Side-chain swaps in a minibinder against a nuclear transport factor 2 family protein

The target is a nuclear transport factor 2 family protein from Bacteroidota, possibly a single domain of it: MATNTHLLKKISEEFAKGNLEFSRDYLADDVKWSILGNDTIIGKEQVLEVSKMLQLQSFPVITIKNVVSEGDFVIVESTGEAKTKNGKPYNQTYCDVFWFNNENLQEITTYLDTVLIKEALADS

The starting design is a helical minibinder of 75 residues: ESALERFKRLAREYERRHGVDLSEAIRAAEEFARTGDFGKYLSVIRILAKQPKPDEEDREAIFEIAQALRDYIFN

A model of the two together, with the target as the first chain:
Amino acid sequence: MATNTHLLKKISEEFAKGNLEFSRDYLADDVKWSILGNDTIIGKEQVLEVSKMLQLQSFPVITIKNVVSEGDFVIVESTGEAKTKNGKPYNQTYCDVFWFNNENLQEITTYLDTVLIKEALADS
Amino acid sequence: ESALERFKRLAREYERRHGVDLSEAIRAAEEFARTGDFGKYLSVIRILAKQPKPDEEDREAIFEIAQALRDYIFN
């Protein structure tokens, strides 16, 4: 079947939450990940490495807000709550677009609010 | 030792251990600290992810370098 909607949503949600143990089995060997239009990260092991490092960097609990699917695409909106070192809230929102080739996660595009990051550093 | 100073010290130690050049990552981290440009932060992470990590101690060292930069924001 070209779409197993439940599975595609599950893979997408688990990746967005940083559950790399579940997600790794579904990453294409040549998967591509673009974050904020920066240089594309290519390759299963590179995507896993960057994802692990980014989780360490943000370490907030990720809450899934909305999941929408159409065909081979899944979009996940999620939130991560943290505080800056000065105790101010840092409440990031993420939008991840996942494209699948059958059940293989082939492309990931991630967006987040960079103004919140600049404000967190300015108050530090 | 500030978080940025710790980042640079750990990066230089990794350079010596593996004969790699992390100058670009160090410059990007400095620019991130000065301007808050998240693209520079991502450049550091991408560069660190590409470094040779032949054993688990090397993987832990790379993650410690990344952690030092995180501590600049959330410490």
């Amino acid at each position: 079947m070209a779409t197993n909607t439940h599975l595609l949503k599950k893979i997408s949600e688990e990746f967005a939450k940083g559950n790399l143990e579940f997600s790794r089995d579904y990453l294409a060997d040549d998967v591509k990940w673009s974050i904020l239009g920066n240089d594309t990260i290519i390759g299963k092991e590179q995507v896993l490495e960057v994802s692990k490092m980014l989780q360490l960097q943000s370490f907030p609990v990720i809450t899934i807000k909305n999941v929408v699917s159409e065909g081979d695409f899944v979009i996940v909106e999620s939130t991560g709550e943290a505080k800056t070192k000065n105790g101010k809230p840092y409440n990031q929102t993420y939008c991840d677009v996942f494209w699948f080739n059958n059940e293989n996660l082939q492309e990931i595009t991630t967006y987040l609010d960079t103004v919140l990051i600049k404000e967190a550093l300015a108050d530090s | 030792e500030s978080a940025l100073e710790r980042f640079k010290r750990l990066a230089r130690e990794y350079e010596r251990r593996h004969g790699v050049d992390l100058s670009e990552a160090i410059r990007a981290a400095e620019e991130f600290a000065r301007t808050g440009d998240f693209g520079k932060y991502l450049s550091v992470i991408r560069i660190l992810a590409k470094q040779p990590k032949p054993d688990e101690e090397d993987r832990e060292a790379i993650f410690e370098i990344a952690q030092a930069l995180r501590d600049y924001i959330f410490n």

The site spans helices, strands and loops of the target. Binder helix 3 lies along target I35 to D39 and reaches V50 and M53. Helix 4 runs from target E49 past L56 and Q57 to K85 and Y90, while helix 2 meets target I117 and L121.

All structures and changes in binding described here are computed, and none is measured. Each variant is compared with the parent sequence, meaning the best design so far.

In this model, R70H appears to leave the binder no better or worse at binding the target. The helix 4 arginine hydrogen-bonds to the backbone of target L56 and Q57. The shorter histidine stays against L56 and bonds to target S58 instead, plausibly an even trade. The starting design remains the parent sequence.

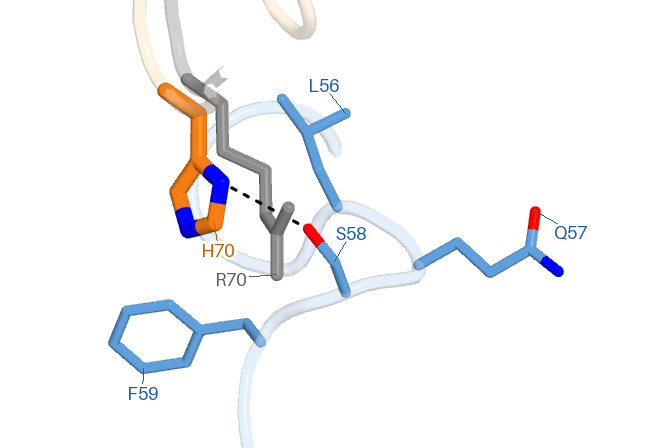
R70H beside target L56, Q57, S58 and F59, with the old side chain gray, the new one orange and target residues blue. These views use one predicted model apiece and draw its polar contacts as dashes; only those that persist from model to model count as bonds in the text.

Engineered into the parent sequence, Y72V is predicted to preserve binding. Y72, late in helix 4, rests against target L121 and makes a backbone hydrogen bond to target K85. Valine only grazes both, and some binder contacts with target M53 and Q57 go too. The contacts do not explain why these losses cost so little. The swap is not kept.

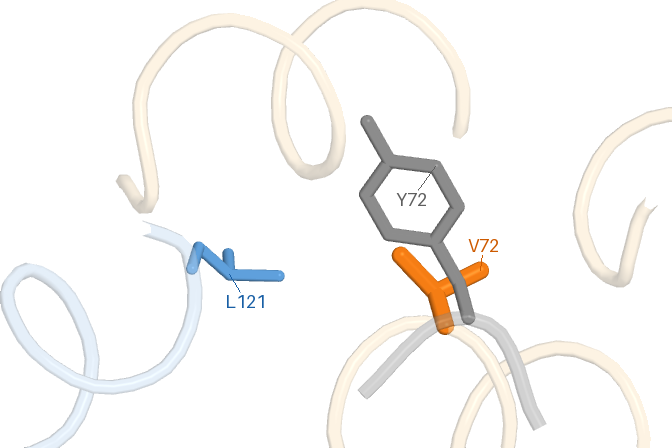
Y72V beside target L121.

From what the model says, R46M together with R70H likely enhances binding. In helix 3, position 46 gives up a salt bridge with target D39, and the methionine lies against target I41. H70 bonds to the backbone of target M53, and binder K53 gains a salt bridge with target E49. An exposed salt bridge often yields little because both charges are already well solvated, so covering a hydrophobic side chain may be worth more. Since R70H alone is neutral, the gain probably comes from M46 or from the pairing. Both swaps enter the parent sequence.

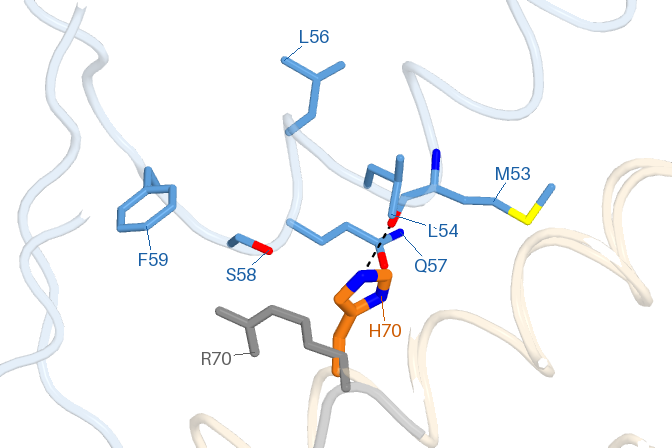
R70H beside target M53, L54, L56, Q57, S58 and F59.

F32H appears highly detrimental to predicted binding. The helix 2 phenylalanine covers target I117 and L121, whereas histidine reaches only L121, and binder F38 loses target L36. A smaller, more polar ring is presumably a poor cover for this aliphatic patch. F32 stays.

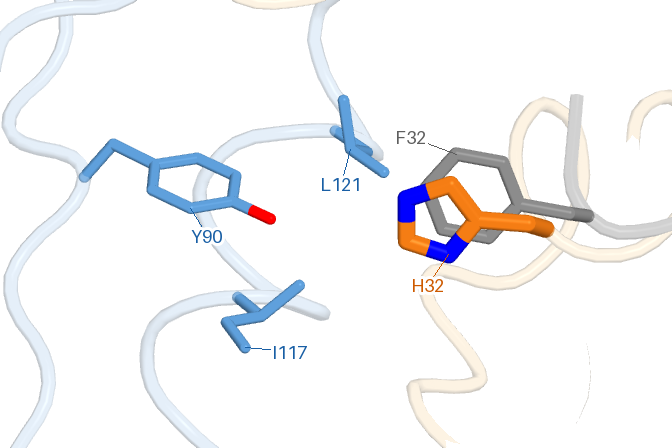
F32H with target Y90, I117 and L121.

R59E leaves the modelled binder about as good at binding as its parent. R59, early in helix 4, forms a salt bridge with target E49. Glutamate finds no lasting partner, and the bridge from binder K53 to E49 also disappears. That both can go suggests that charge pairing at this edge contributes little. The parent sequence is unchanged.

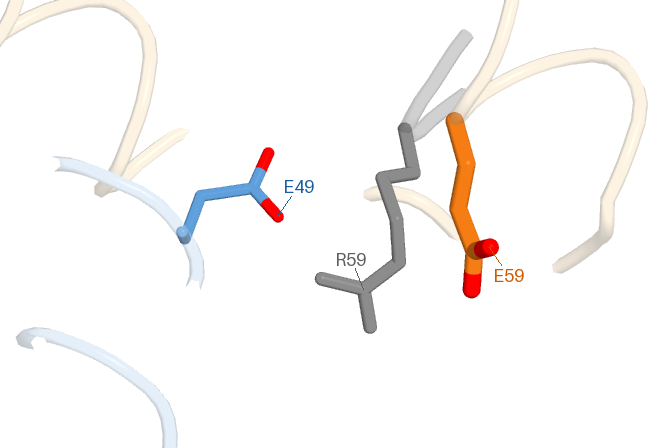
R59E near target E49.

Introduced together, R59Y and F74Y are expected to preserve binding. Y59 merely brushes target E49 in place of the salt bridge. At the end of helix 4, F74 sits among target S58, A82, K83 and Y90, and tyrosine retains only A82 and Y90. The separate effects cannot be read from this pair, and neither swap is carried forward.

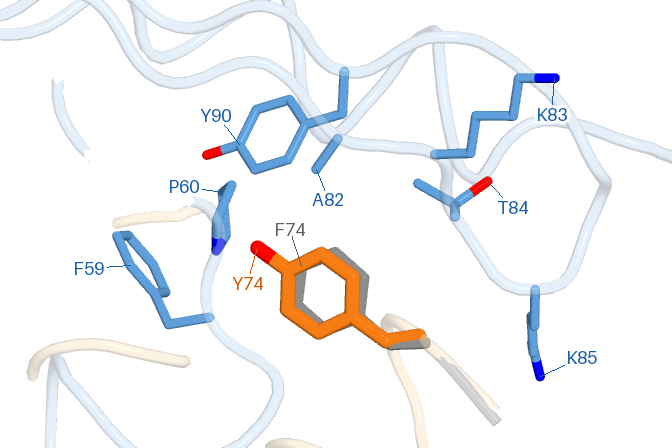
F74Y with target F59, A82, K83, T84, K85 and Y90.

According to the model, T35N likely has no effect on binding. Threonine and asparagine at this helix 2 position both make only glancing contact with target K118, so there seems little for either small polar side chain to do. T35 remains.

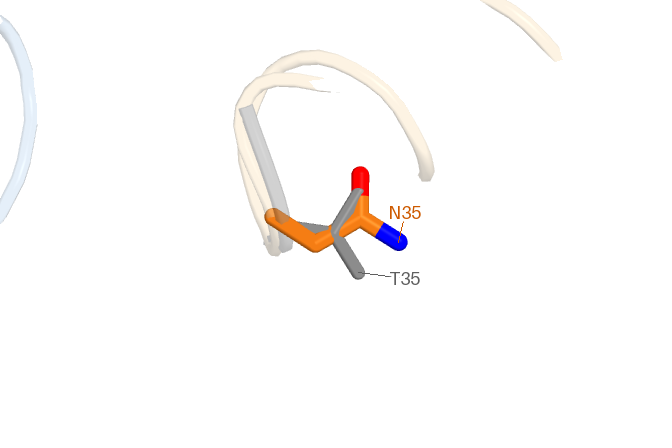
T35N, with no target residue close enough to be drawn.

I45E appears detrimental to computed binding. I45, in helix 3, nestles against target M53 and L54, and glutamate holds only M53. A carboxylate in this nonpolar setting probably sheds water without finding a compensating partner. The parent sequence keeps its isoleucine.

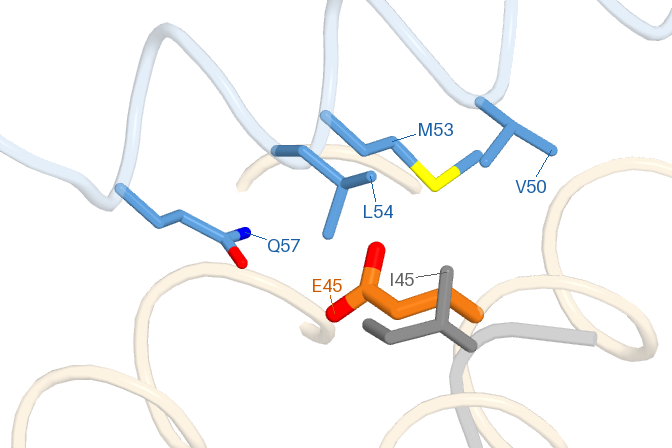
I45E among target V50, M53, L54 and Q57.

In this model, I73D with N75A appears to leave the binder much worse at binding the target. I73, in helix 4, touches target L121 and makes a backbone-to-backbone hydrogen bond with target K85. Aspartate does neither, only skimming target K83 to K85. The terminal residue trades a faint contact with K85 for one with target F59. Position 73 is the likelier cause, though the pair does not isolate it. Both swaps are dropped.

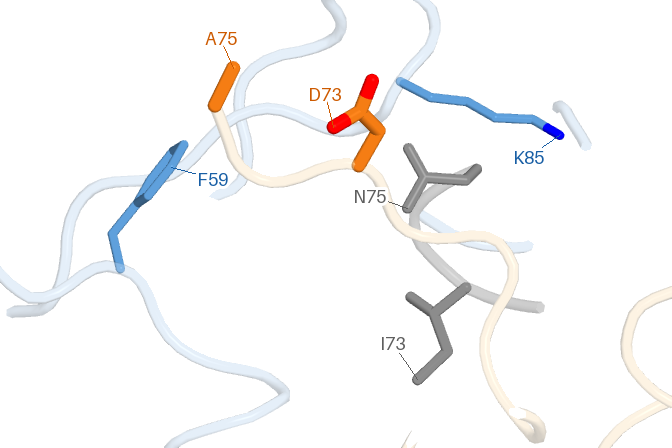
I73D and N75A near target F59 and K85, with the old binder laid onto the new pose.

Engineered into the parent sequence that now carries M46 and H70, Y72V tightens predicted binding. Valine gives up the tyrosine's packing against target K85 but keeps the backbone hydrogen bond. Elsewhere, binder F38 gains target I35 while losing T114, and binder A49 meets target E49 and M53. The same swap is neutral in the starting design, where that bond is lost, so the smaller side chain may help only when the backbone stays seated. V72 joins the parent sequence.

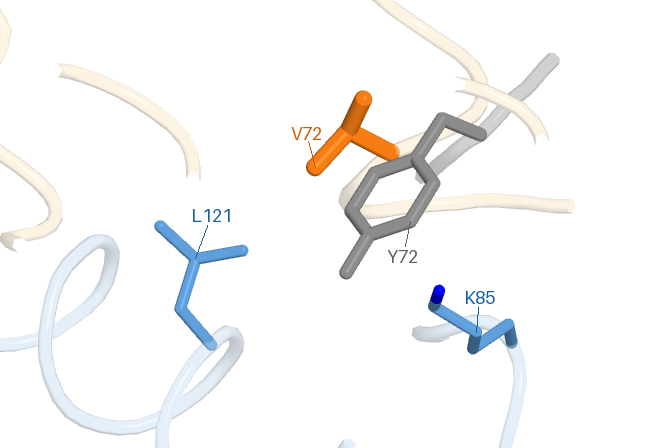
Y72V beside target K85 and L121.

From what the model says, the reversal M46R likely diminishes binding. Methionine lies against target D39 and I41. Arginine still reaches I41 and restores the D39 salt bridge, but binder F38 loses target I35 and binder K53 loses its bridge to target E49. This variant isolates position 46 and supports a preference for the uncharged side chain, even beside an aspartate. M46 stays.

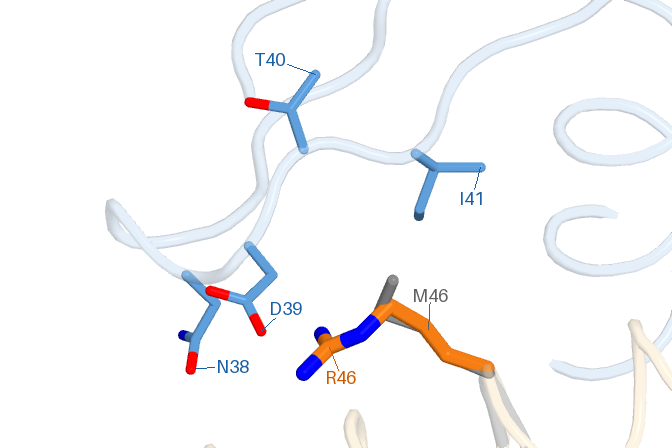
M46R with target N38, D39, T40 and I41.

F32R appears severely detrimental to binding in the model. Like histidine, arginine keeps target L121 and loses I117. The pose also shifts, pulling binder F38 off target I35 and L36, and binder I45 off target V50. A new salt bridge from binder K50 to target D39 does not make up the loss. Both swaps at position 32 suggest that this patch needs a nonpolar cover, and F32 is retained.

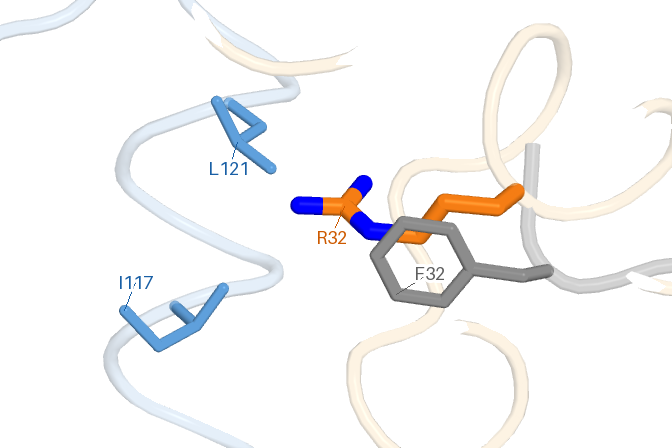
F32R beside target I117 and L121.

F74Y on its own leaves the modelled binder far worse at binding the target. The ring still meets target A82 and Y90 but loses S58. The added hydroxyl may be awkward to accommodate, yet the same swap is tolerated alongside R59Y in an earlier parent. Its cost therefore seems to depend on context, and the small change in contacts does not explain its size. F74 stays.

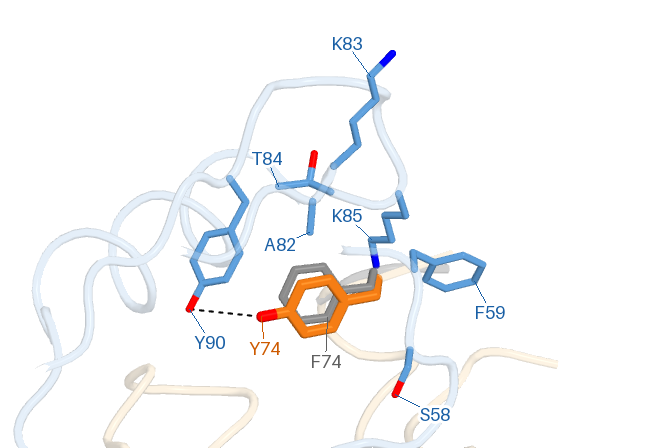
F74Y among target S58, F59, A82, K83, K85 and Y90.

Made together in the parent sequence, F63E and H70R are predicted to loosen binding. In helix 4, F63 exchanges packing against target K52 and M53 for a salt bridge with K52. H70 touches target L56, S58 and F59 and bonds to S58, while arginine keeps only L56. Binder A49 also parts from target E49 and M53. Lost packing probably outweighs the new charge pair, but the cost cannot be divided between the swaps. Neither is kept.

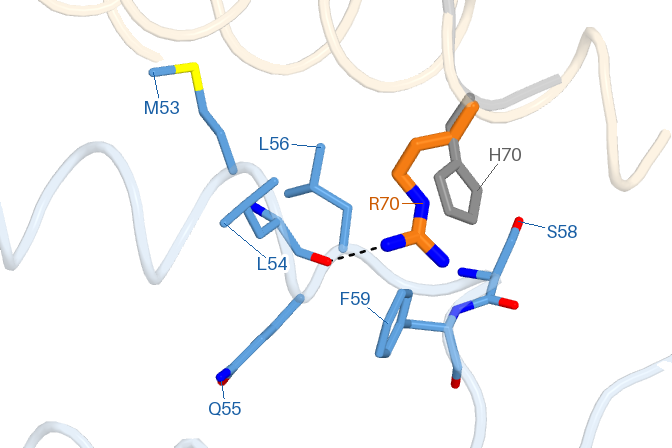
H70R with target M53, L54, L56, S58 and F59.

By the model's account, A49I with D71E likely diminishes binding. In helix 3, isoleucine adds target V50 to alanine's contacts with target E49 and M53, but binder L48 loses M53 and binder F38 loses target I35. In helix 4, E71 gives up the aspartate's faint contact with target K85. Extra bulk at 49 may wedge the helix away, although D71E could contribute. The parent sequence stands.

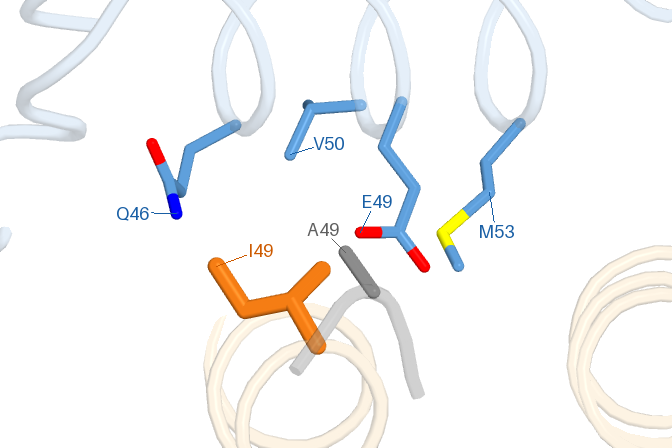
A49I with target Q46, E49, V50 and M53.

I73F appears detrimental to predicted binding. Phenylalanine spreads beyond target L121 to T84, Y90 and A120, but the backbone hydrogen bond with target K85 is gone, and binder F32 loses target I117. Aspartate here also loses that bond, which suggests that keeping the backbone in place matters more than touching extra residues. I73 remains.

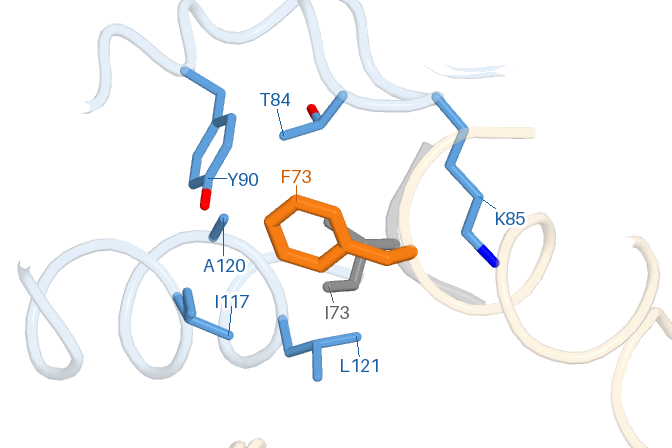
I73F with target T84, K85, Y90, I117, A120 and L121.

In this model, Y41F appears to leave the binder better at binding the target. Either ring at this helix 3 position only just reaches target L54. The changes lie elsewhere: binder Q67 gains target L56, binder H70 gains L54, and binder I73 loses target L121. Removing a hydroxyl near a nonpolar surface may let helix 4 settle differently, but the ring's own contacts do not explain the gain. F41 enters the parent sequence.

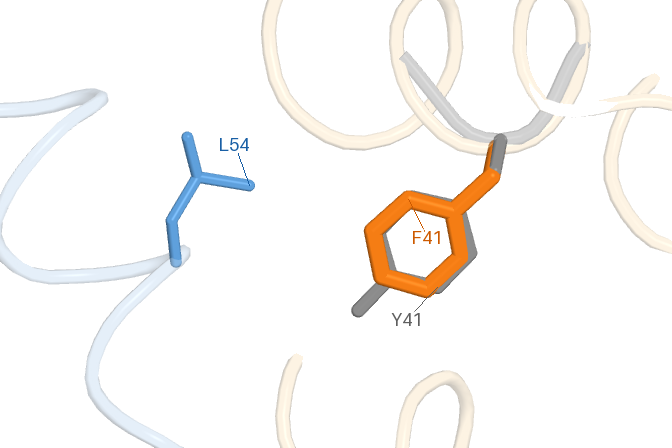
Y41F beside target L54.

Engineered into the parent sequence, F74T greatly loosens computed binding. The ring's contacts with target Q57, A82 and Y90 vanish. Threonine makes its own backbone hydrogen bond with target K85, but those from binder V72 and I73 are lost. The ring probably anchors the end of the helix in a way that a small polar residue cannot. F74 stays.

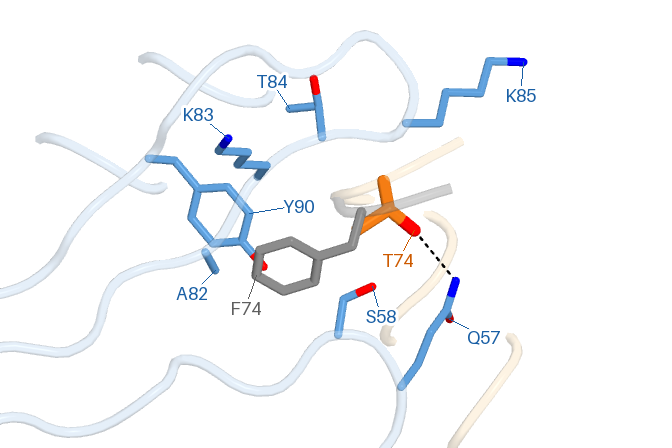
F74T among target Q57, S58, A82, K83, K85 and Y90.

From what the model says, V72R likely diminishes binding sharply. Arginine reaches target L121, but brings a positive charge close to target K85 and loses the backbone hydrogen bond to it. Since the bulky but neutral tyrosine is tolerated here, repulsion is a likelier cause than size alone. The swap is not kept.

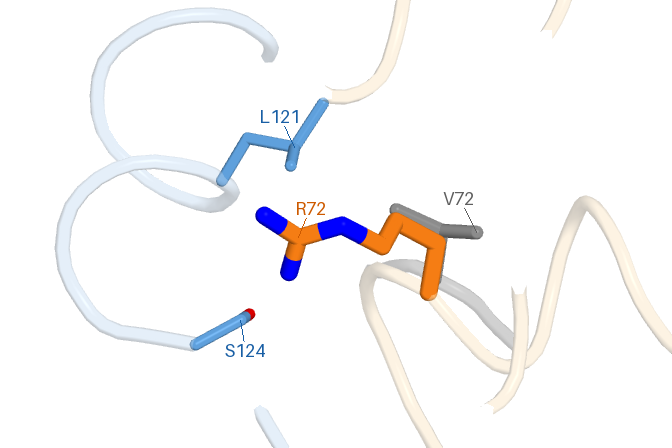
V72R near target L121 and S124.

The best design overall carries Y41F, R46M, R70H and Y72V. It is predicted to bind far better than the starting design, and its interface is modelled with confidence.

Its sequence is: ESALERFKRLAREYERRHGVDLSEAIRAAEEFARTGDFGKFLSVIMILAKQPKPDEEDREAIFEIAQALHDVIFN

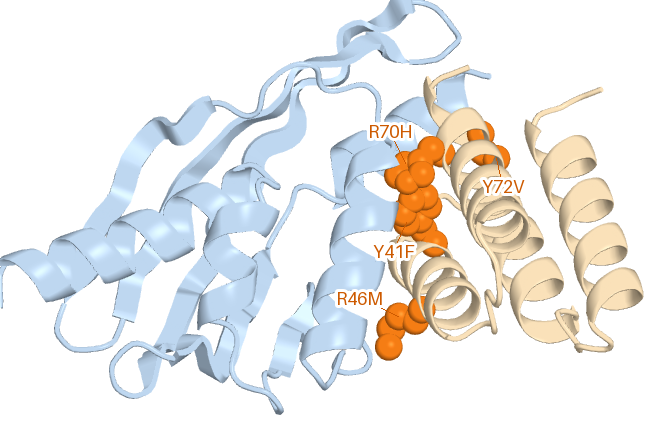
The final complex, with the target pale blue, the binder pale orange and the side chains that differ from the start as orange spheres.

The predictions favor a largely nonpolar binding face for this target. Binder F32 covers target I117 and L121, I45 meets target V50, M53 and L54, and F74 rests against target Q57, A82 and Y90. Binder F38 and L42 cover the region around target I35, though neither is varied here. Methionine is preferred to arginine at binder position 46, beside target I41, and phenylalanine to tyrosine at 41. Near target K85, the predictions favor the branched aliphatic V72 and I73, with their backbone hydrogen bonds intact. The small A49, aromatic F63 and compact H70 sit around target M53, but the case for them rests on paired swaps. Binder positions 35 and 59 appear tolerant.

The changes to avoid, on these predictions, are polar or charged side chains at binder 32 and 45, positive charge at 72, a bulky ring at 73 and a small polar residue at 74, where even tyrosine is risky. Giving up hydrophobic packing for an exposed salt bridge also seems a poor trade on this surface.